# Fitting a nanobody to a Mycoplasma ribosomal protein domain

How does a binder grip a surface where greasy side chains lie among charges and exposed backbone? Covering hydrophobic groups is usually favorable, but polar groups stripped of water need new partners. That was the problem posed by this site on a ribosomal protein eL8/eL30/eS12/Gadd45 domain-containing protein from the Mycoplasma mycoides group.

The target sequence: MQKDKLLKAIGMAYTSNNLITGFRLLEEIKLKKVKFVILSSDMGLAQQKKYINKCLSRNIECVFNVLTKQELSKACGKDILVAIGLKDDNFIKLIKSNL

The starting binder, a 124-residue nanobody: EVQLVESGGGVVQPGGSLRLSCAASGFTISRYVLYWYRQAAGIERELIASINSGGTTRYVDSVKGRFTISRDNSENTMYLQMNSLRAEDTGLYYCTALKYDSNDYFRVGREEYWGQGTLVTVSS

A model of the two together, with the target as the first chain:
Amino acid sequence: MQKDKLLKAIGMAYTSNNLITGFRLLEEIKLKKVKFVILSSDMGLAQQKKYINKCLSRNIECVFNVLTKQELSKACGKDILVAIGLKDDNFIKLIKSNL
Amino acid sequence: EVQLVESGGGVVQPGGSLRLSCAASGFTISRYVLYWYRQAAGIERELIASINSGGTTRYVDSVKGRFTISRDNSENTMYLQMNSLRAEDTGLYYCTALKYDSNDYFRVGREEYWGQGTLVTVSS
């Protein structure tokens, strides 16, 4: 895992409006409008499993033990982010190459 | 045939201890995240603890400090040690196993296995 490159890729996706975040993320997962999800390793256990279950039922790839809330938030420059979603194939490829 | 079987439930007084077991057959638990849930009568199942393939454990606040999840990959079994039991711990306890690959993510829509549950009753 190339964590510095991973965080830079997330930051680029954020500044280009390619991240799905916040309360909308769960709805986008339900509608299969996202293709890849990163859950923070330290988000609430029950909330994390709820997201995992929804990704599983929708066949959406999900990573849940790589980045903390603080790491995600720092990559995007301020907000507390517990989870992010992506649908752009180029950003997904870049992020997965650094995992 | 894939199977998870919980055992070790029973009746215990408040303050007592129980150790639950979750034995897997038909697959090996080494590449799975394992969970314990519980369900009191008339309530939705509650996730209470997890242990990942690397041995990292997590707990909900209501059981933290009293319950310990562990795994023994050589016995293909997960455990839940429950100490300082309270009446509100009464319920049916389920184990689950969720597969993920070596890259720390998952993508398979039917690879979470469930046991049938073991009953824990804490009564004065």

A script made each mutant from the best design so far, called the template. Every structure and outcome here was computed, not measured in a lab. Numbering is sequential along each chain, with no antibody scheme applied.

## D104L, Y105L and R107P

These changes fell in CDR3, the binder's third binding loop. D104 had no steady contact, Y105 lay against target F36, V63 and K96, and R107 formed a salt bridge with target E61.

The model suggested that the trio left affinity about where it was, so the template stayed. The pose shifted: L104 reached target F36, C62 and V63, L105 met I52 and F64 and hydrogen-bonded to the C62 backbone, and P107 covered N59 through E61. The new packing may have only offset the lost salt bridge.

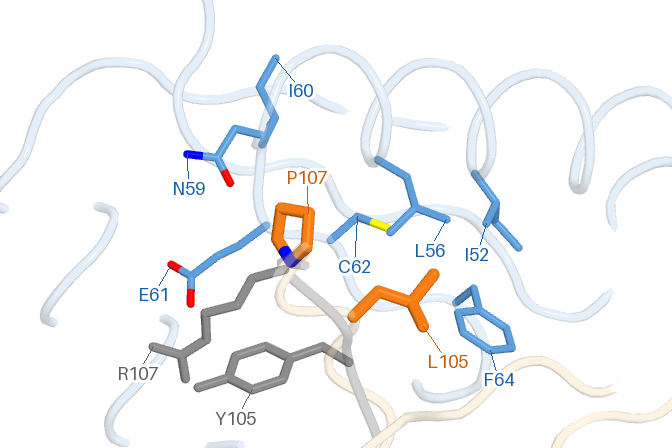
Y105L and R107P near target I52, E61, C62 and F64, with old side chains gray, new ones orange and target residues blue. Dashes in these pictures mark polar contacts in a single prediction; the text counts only contacts that most of the models share.

## S50H, R58W, L98H and G109L

In CDR2, S50 touched target L45, while R58 hydrogen-bonded to the target backbone at S41 and M43 and leaned on D42 and L45. In CDR3, L98 contacted target L56, which G109 grazed.

This mutant's predicted affinity sank far below the template's, and the model could not place it reliably. Losing R58's hydrogen bonds was one possible cause among several.

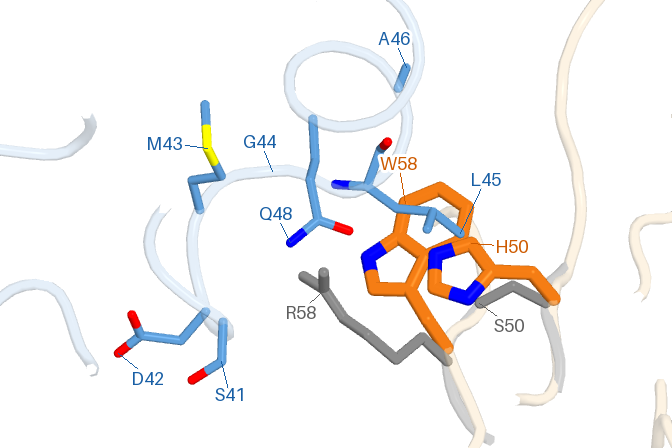
R58W and S50H laid onto the template's pose, near target S41, M43 and L45.

## Y105L

This change alone removed the ring that had rested on target F36, V63 and K96.

For predicted binding, it was neither a gain nor a loss, and it was not kept. L105 found no steady partner, suggesting that the tyrosine's contacts had added little.

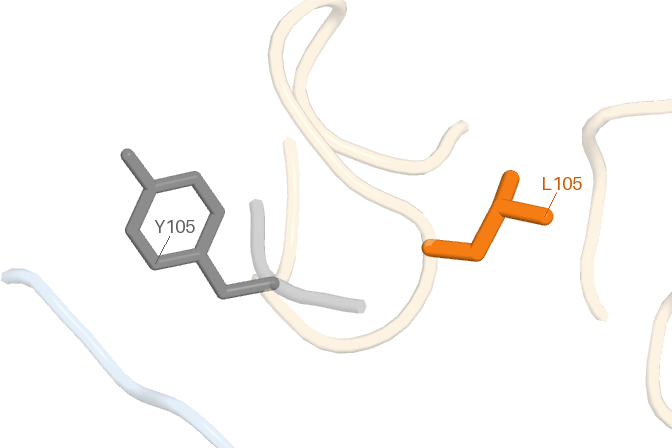
Y105L, with the old binder laid onto the new pose and no target residue close enough to draw.

## Y100L, D104L, Y105L and F106R

Within CDR3, Y100 touched target F64, D104 had no regular partner, Y105 met target F36, V63 and K96, and F106 brushed target E61 and C62.

The model put affinity higher than before, and this mutant became the template. L100 still contacted target F64, L105 grazed it, and L104 remained unengaged. R106 reached target M1 and V66 and made a backbone-to-backbone hydrogen bond with F64. Pairing with that target strand may have helped, though no single change could be credited.

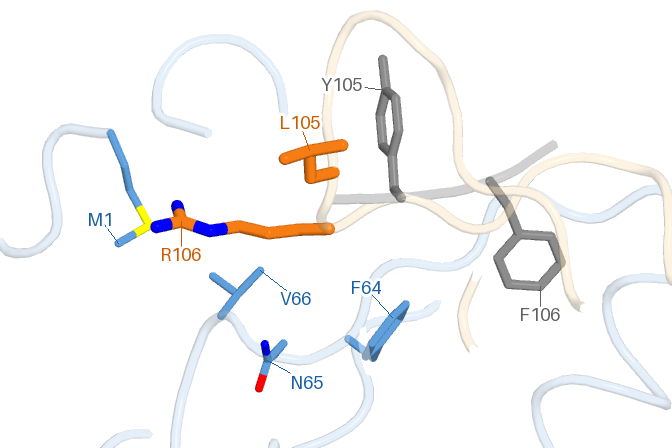
F106R and Y105L near target M1, F64 and V66, with the old binder laid onto the new pose.

## R107P

In the new template, R107 paired with target E61 and touched V63, but also sat near the target's positively charged K96.

The proline mutant's predicted affinity rose above the template's, and the change was carried forward. P107 nestled against target L56, N59, I60 and E61, while binder L104 gained target V63. Proline may have stiffened the loop in a shape that fitted here, outweighing the salt bridge. Charge relief was a less convincing explanation, since binder R106 now approached target K96.

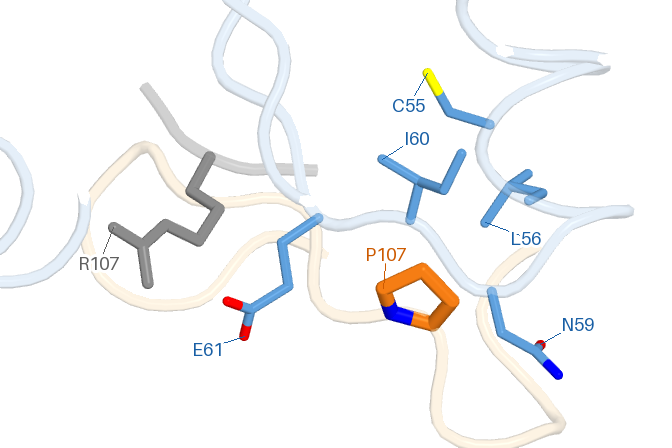
R107P near target L56, N59, I60 and E61, with the old binder laid onto the new pose.

## V33M, R58F and E112Q

V33 in CDR1 touched target F64, R58 held the target backbone at S41 and M43, and E112 in CDR3 formed a salt bridge with target K49.

For predicted binding, this was a large step backward, with no dependable pose. Phenylalanine's side chain cannot donate hydrogen bonds and glutamine has no charge, so polar anchors may have failed together.

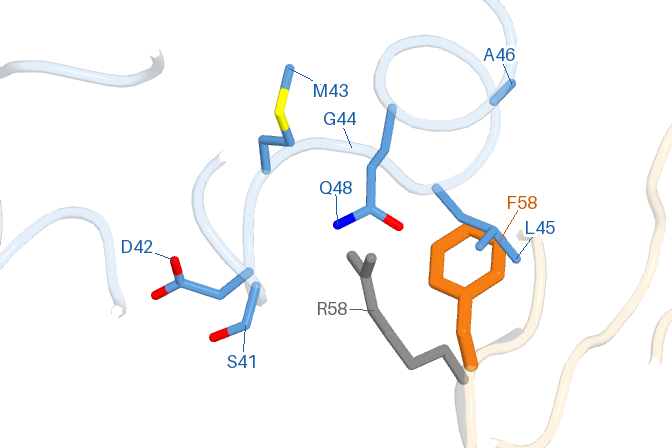
R58F laid onto the template's pose, near target S41, M43 and L45.

## R58K

Lysine kept the positive charge of the arginine that bonded to target S41 and M43 and lay against D42 and L45.

The model suggested that this left affinity far lower than before. K58 kept target S41 and L45 and gained a hydrogen bond to Q48, but lost M43 and D42. Farther off, binder L98 lost target F64 and L104 lost target F36 and E61, although R106 gained E61. The cost may have been spread across the interface.

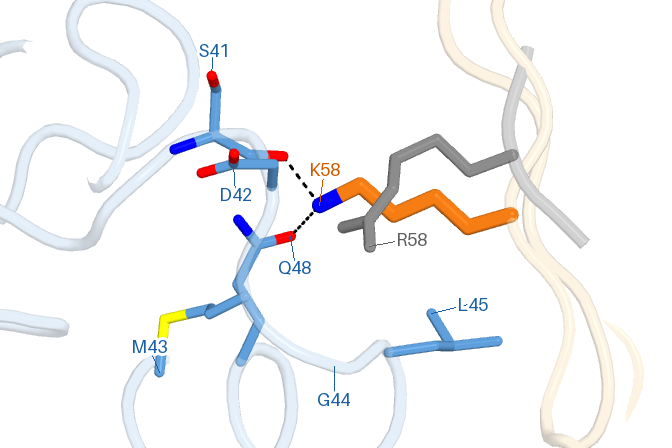
R58K near target S41, M43, L45 and Q48.

## S50I, R58Y and P107M

S50 touched target L45, R58 bonded to the nearby target backbone, and P107 fitted against target L56 and N59 through E61.

The mutant's expected affinity fell far below the template's. With no trustworthy pose, crowding around target L45 and a looser CDR3 remained only guesses.

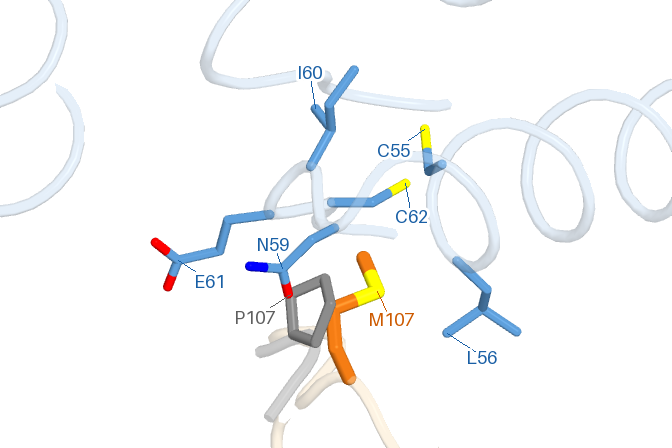
P107M near target L56, N59, I60 and E61.

## T57A, L104I and E111P

T57 in CDR2 had no steady contact. In CDR3, L104 touched target F36, E61 and V63, and E111 rested on target L56.

In modelled binding, the set was a major setback, and no clear pose emerged. Proline and the beta-branched isoleucine both restrict the backbone, so either might have distorted CDR3.

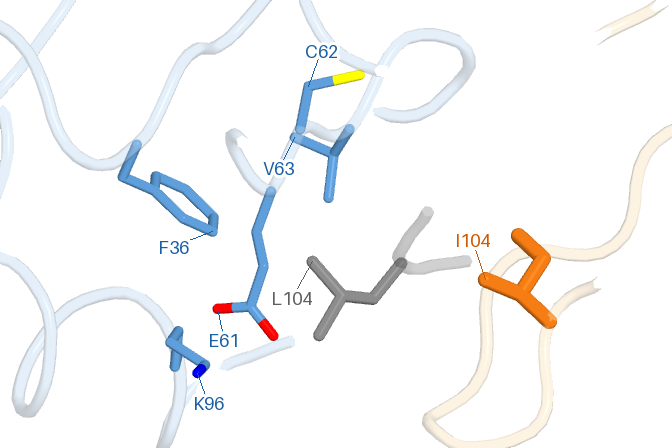
L104I laid onto the template's pose, near target F36, E61 and V63.

## Y35E, S50F, N103V and E111V

Binder Y35, S50, N103 and E111, spread over all three loops, touched target K49, L45, V66 and L56, respectively.

The model put affinity far lower and could not settle on a pose. A glutamate near target K49 might look attractive, but any benefit was apparently swamped, perhaps by losing the tyrosine ring or adding bulk at binder position 50.

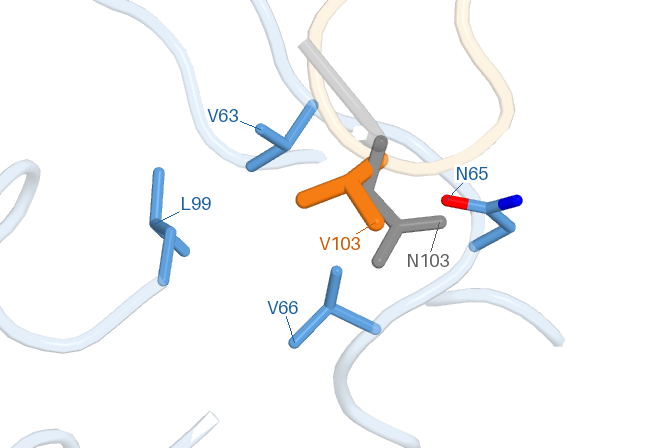
N103V near target V63, N65 and V66.

## E112L

Leucine replaced the CDR3 glutamate that paired with K49 on a target helix.

Predicted affinity dropped far below the template's, and the binder's placement became uncertain. Leucine cannot balance lysine's charge, so this isolated change pointed to the salt bridge as an important anchor.

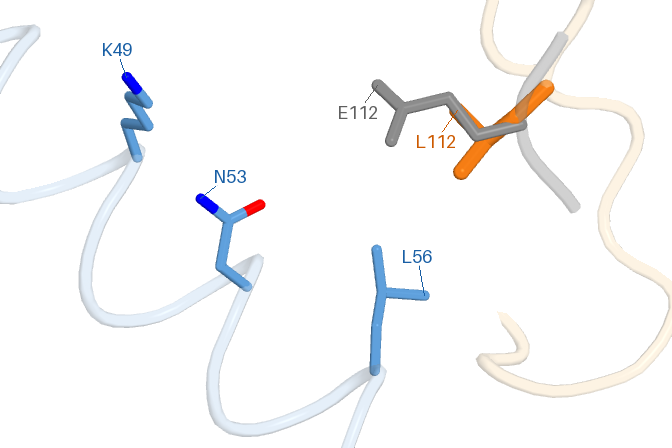
E112L near target K49, N53 and L56.

## N52S, R58H, N103W and L104W

In CDR2, N52 grazed target N65 and R58 bonded to target S41 and M43. In CDR3, N103 touched target V66, and L104 met target F36, E61 and V63.

For computed binding, this was a large loss, without a reliable pose. Histidine may have been too short to reach the target backbone, or the adjacent tryptophans too bulky.

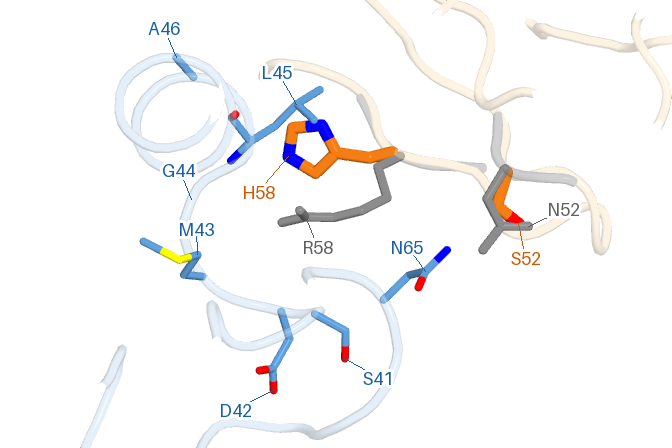
R58H and N52S laid onto the template's pose, near target S41, M43 and N65.

## N52S, R58K and S102G

N52 only brushed target N65, R58 bonded to target S41 and M43, and S102 in CDR3 had no steady contact.

The model suggested higher affinity than before, making this the new template. K58 bonded to the target backbone at both S41 and M43, S52 still brushed N65, and G102 stayed unengaged. Binder Y35 gained target L45 as S50 lost it.

R58K alone had lost the M43 bond and fared much worse. One or both companion changes may have let the loops settle so that lysine could reach it.

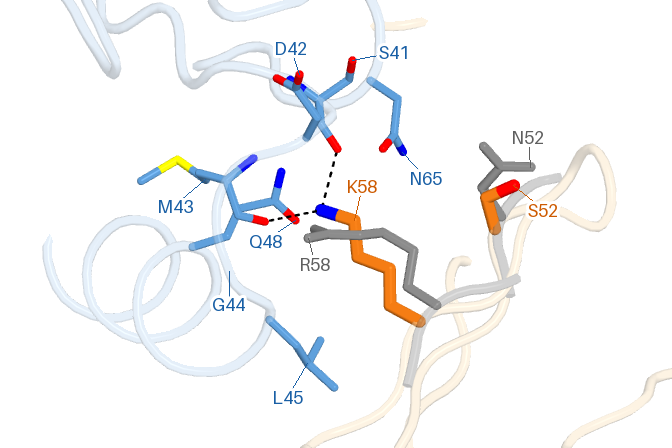
R58K and N52S near target S41, M43, L45 and N65.

## L100T

Threonine replaced the CDR3 leucine resting on target F64.

The mutant's predicted affinity sank below the template's. T100 still touched F64, but a smaller, more polar side chain probably covered the aromatic ring less well.

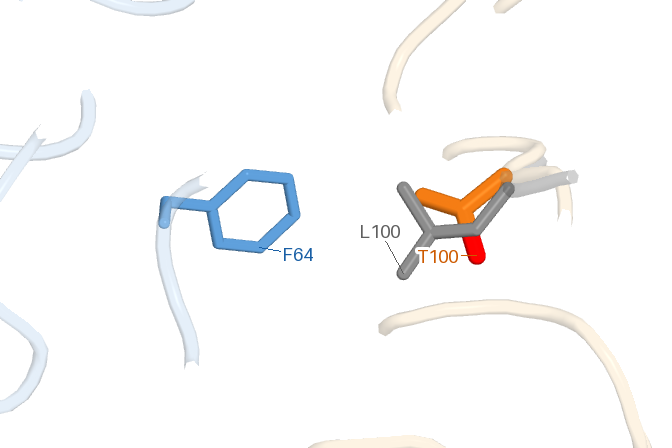
L100T beside target F64.

## K58F, L105W and E112I

K58 held the target backbone, E112 paired with target K49, and L105 lay against target L56, C62 and F64, with a backbone hydrogen bond to C62.

Predicted binding took a large step backward, leaving no credible pose. The lost polar anchors could have accounted for that, so little could be concluded about tryptophan at position 105.

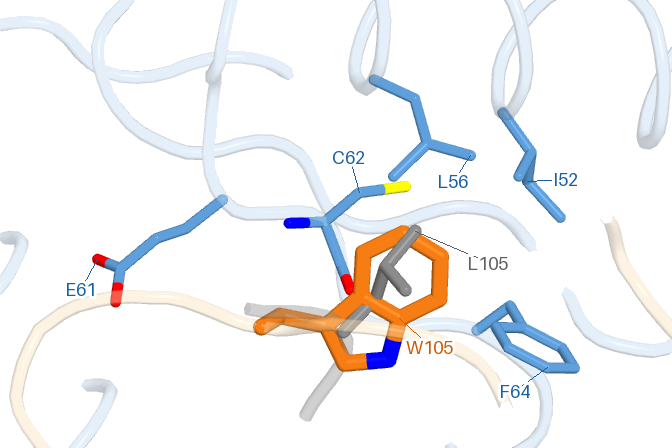
L105W near target L56, C62 and F64.

## K58R, L104Y, L105Y and V108A

K58 bonded to target S41 and M43. L104 covered target F36, E61 and V63, L105 covered target L56, C62 and F64, and V108 had no steady partner.

The model placed affinity lower than before. R58 kept the backbone bonds, but Y104 moved to target L99, and Y105 to target N65 and V66, with a backbone bond to F64. Binder L98 lost target F64, and P107 lost E61. The larger rings may have pushed CDR3 out of its earlier fit.

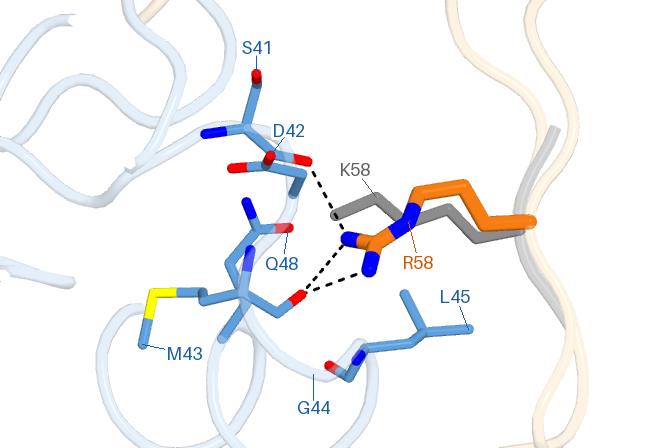
K58R near target S41, D42, M43 and L45.

## S52N, N103G and P107G

S52 grazed target N65, N103 touched target V66, and P107 sat against target L56 and N59 through E61.

This mutant's expected affinity fell far below the template's. N52 and G107 had no steady contacts, and G103 only skimmed target V63 and N65. Binder L98 and E111 also lost target F64 and L56, respectively. The glycines probably cost both packing surface and loop rigidity.

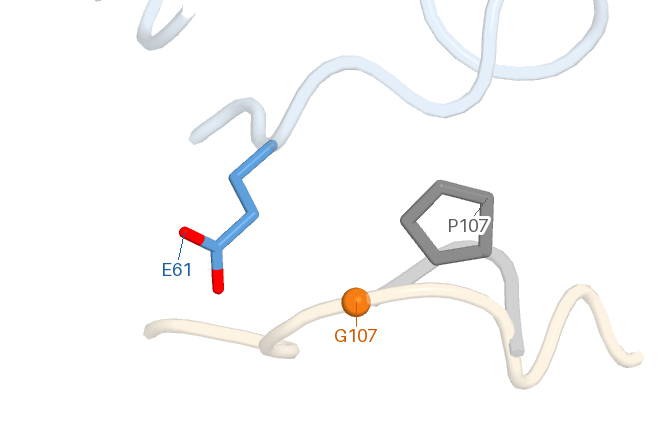
P107G near target E61, with the old binder laid onto the new pose.

## What this target wants from a binder

The best design came from the N52S, R58K and S102G mutant, which also inherited Y100L, D104L, Y105L, F106R and R107P. Its predicted binding was far better than the starting nanobody's, and its interface was modelled with confidence.

Its sequence: EVQLVESGGGVVQPGGSLRLSCAASGFTISRYVLYWYRQAAGIERELIASISSGGTTKYVDSVKGRFTISRDNSENTMYLQMNSLRAEDTGLYYCTALKLDGNLLRPVGREEYWGQGTLVTVSS

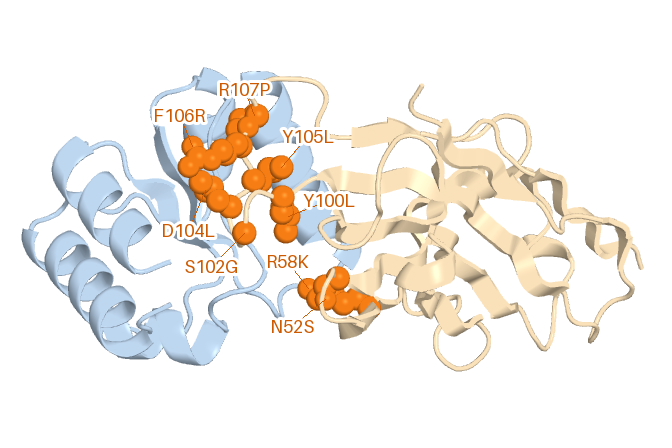
The final complex, with the target pale blue, the binder pale orange and side chains that differ from the start as orange spheres.

The predictions favored moderately sized hydrophobic side chains over the target's strands. Binder V33, L98, L100 and L105 gathered around target F64, while L104 covered F36 and V63. Proline at binder position 107 suited the target loop from N59 to E61, although its benefit appeared only after other CDR3 changes were in place.

Around that core, the model favored an acidic side chain at binder position 112 facing target K49, with binder Y35 and L47 against target L45 and K49. Position 58 appeared to need a long, positively charged hydrogen-bond donor reaching the target backbone at both S41 and M43. Arginine served, while lysine did so only with its companion changes.

The predictions argued against a hydrophobic residue at binder position 112 and a small polar one at 100. Less certainly, because these came bundled with other changes, they also disfavored rings at 58, larger side chains at 50, aromatics replacing the leucines at 104 and 105, and glycines at 103 and 107.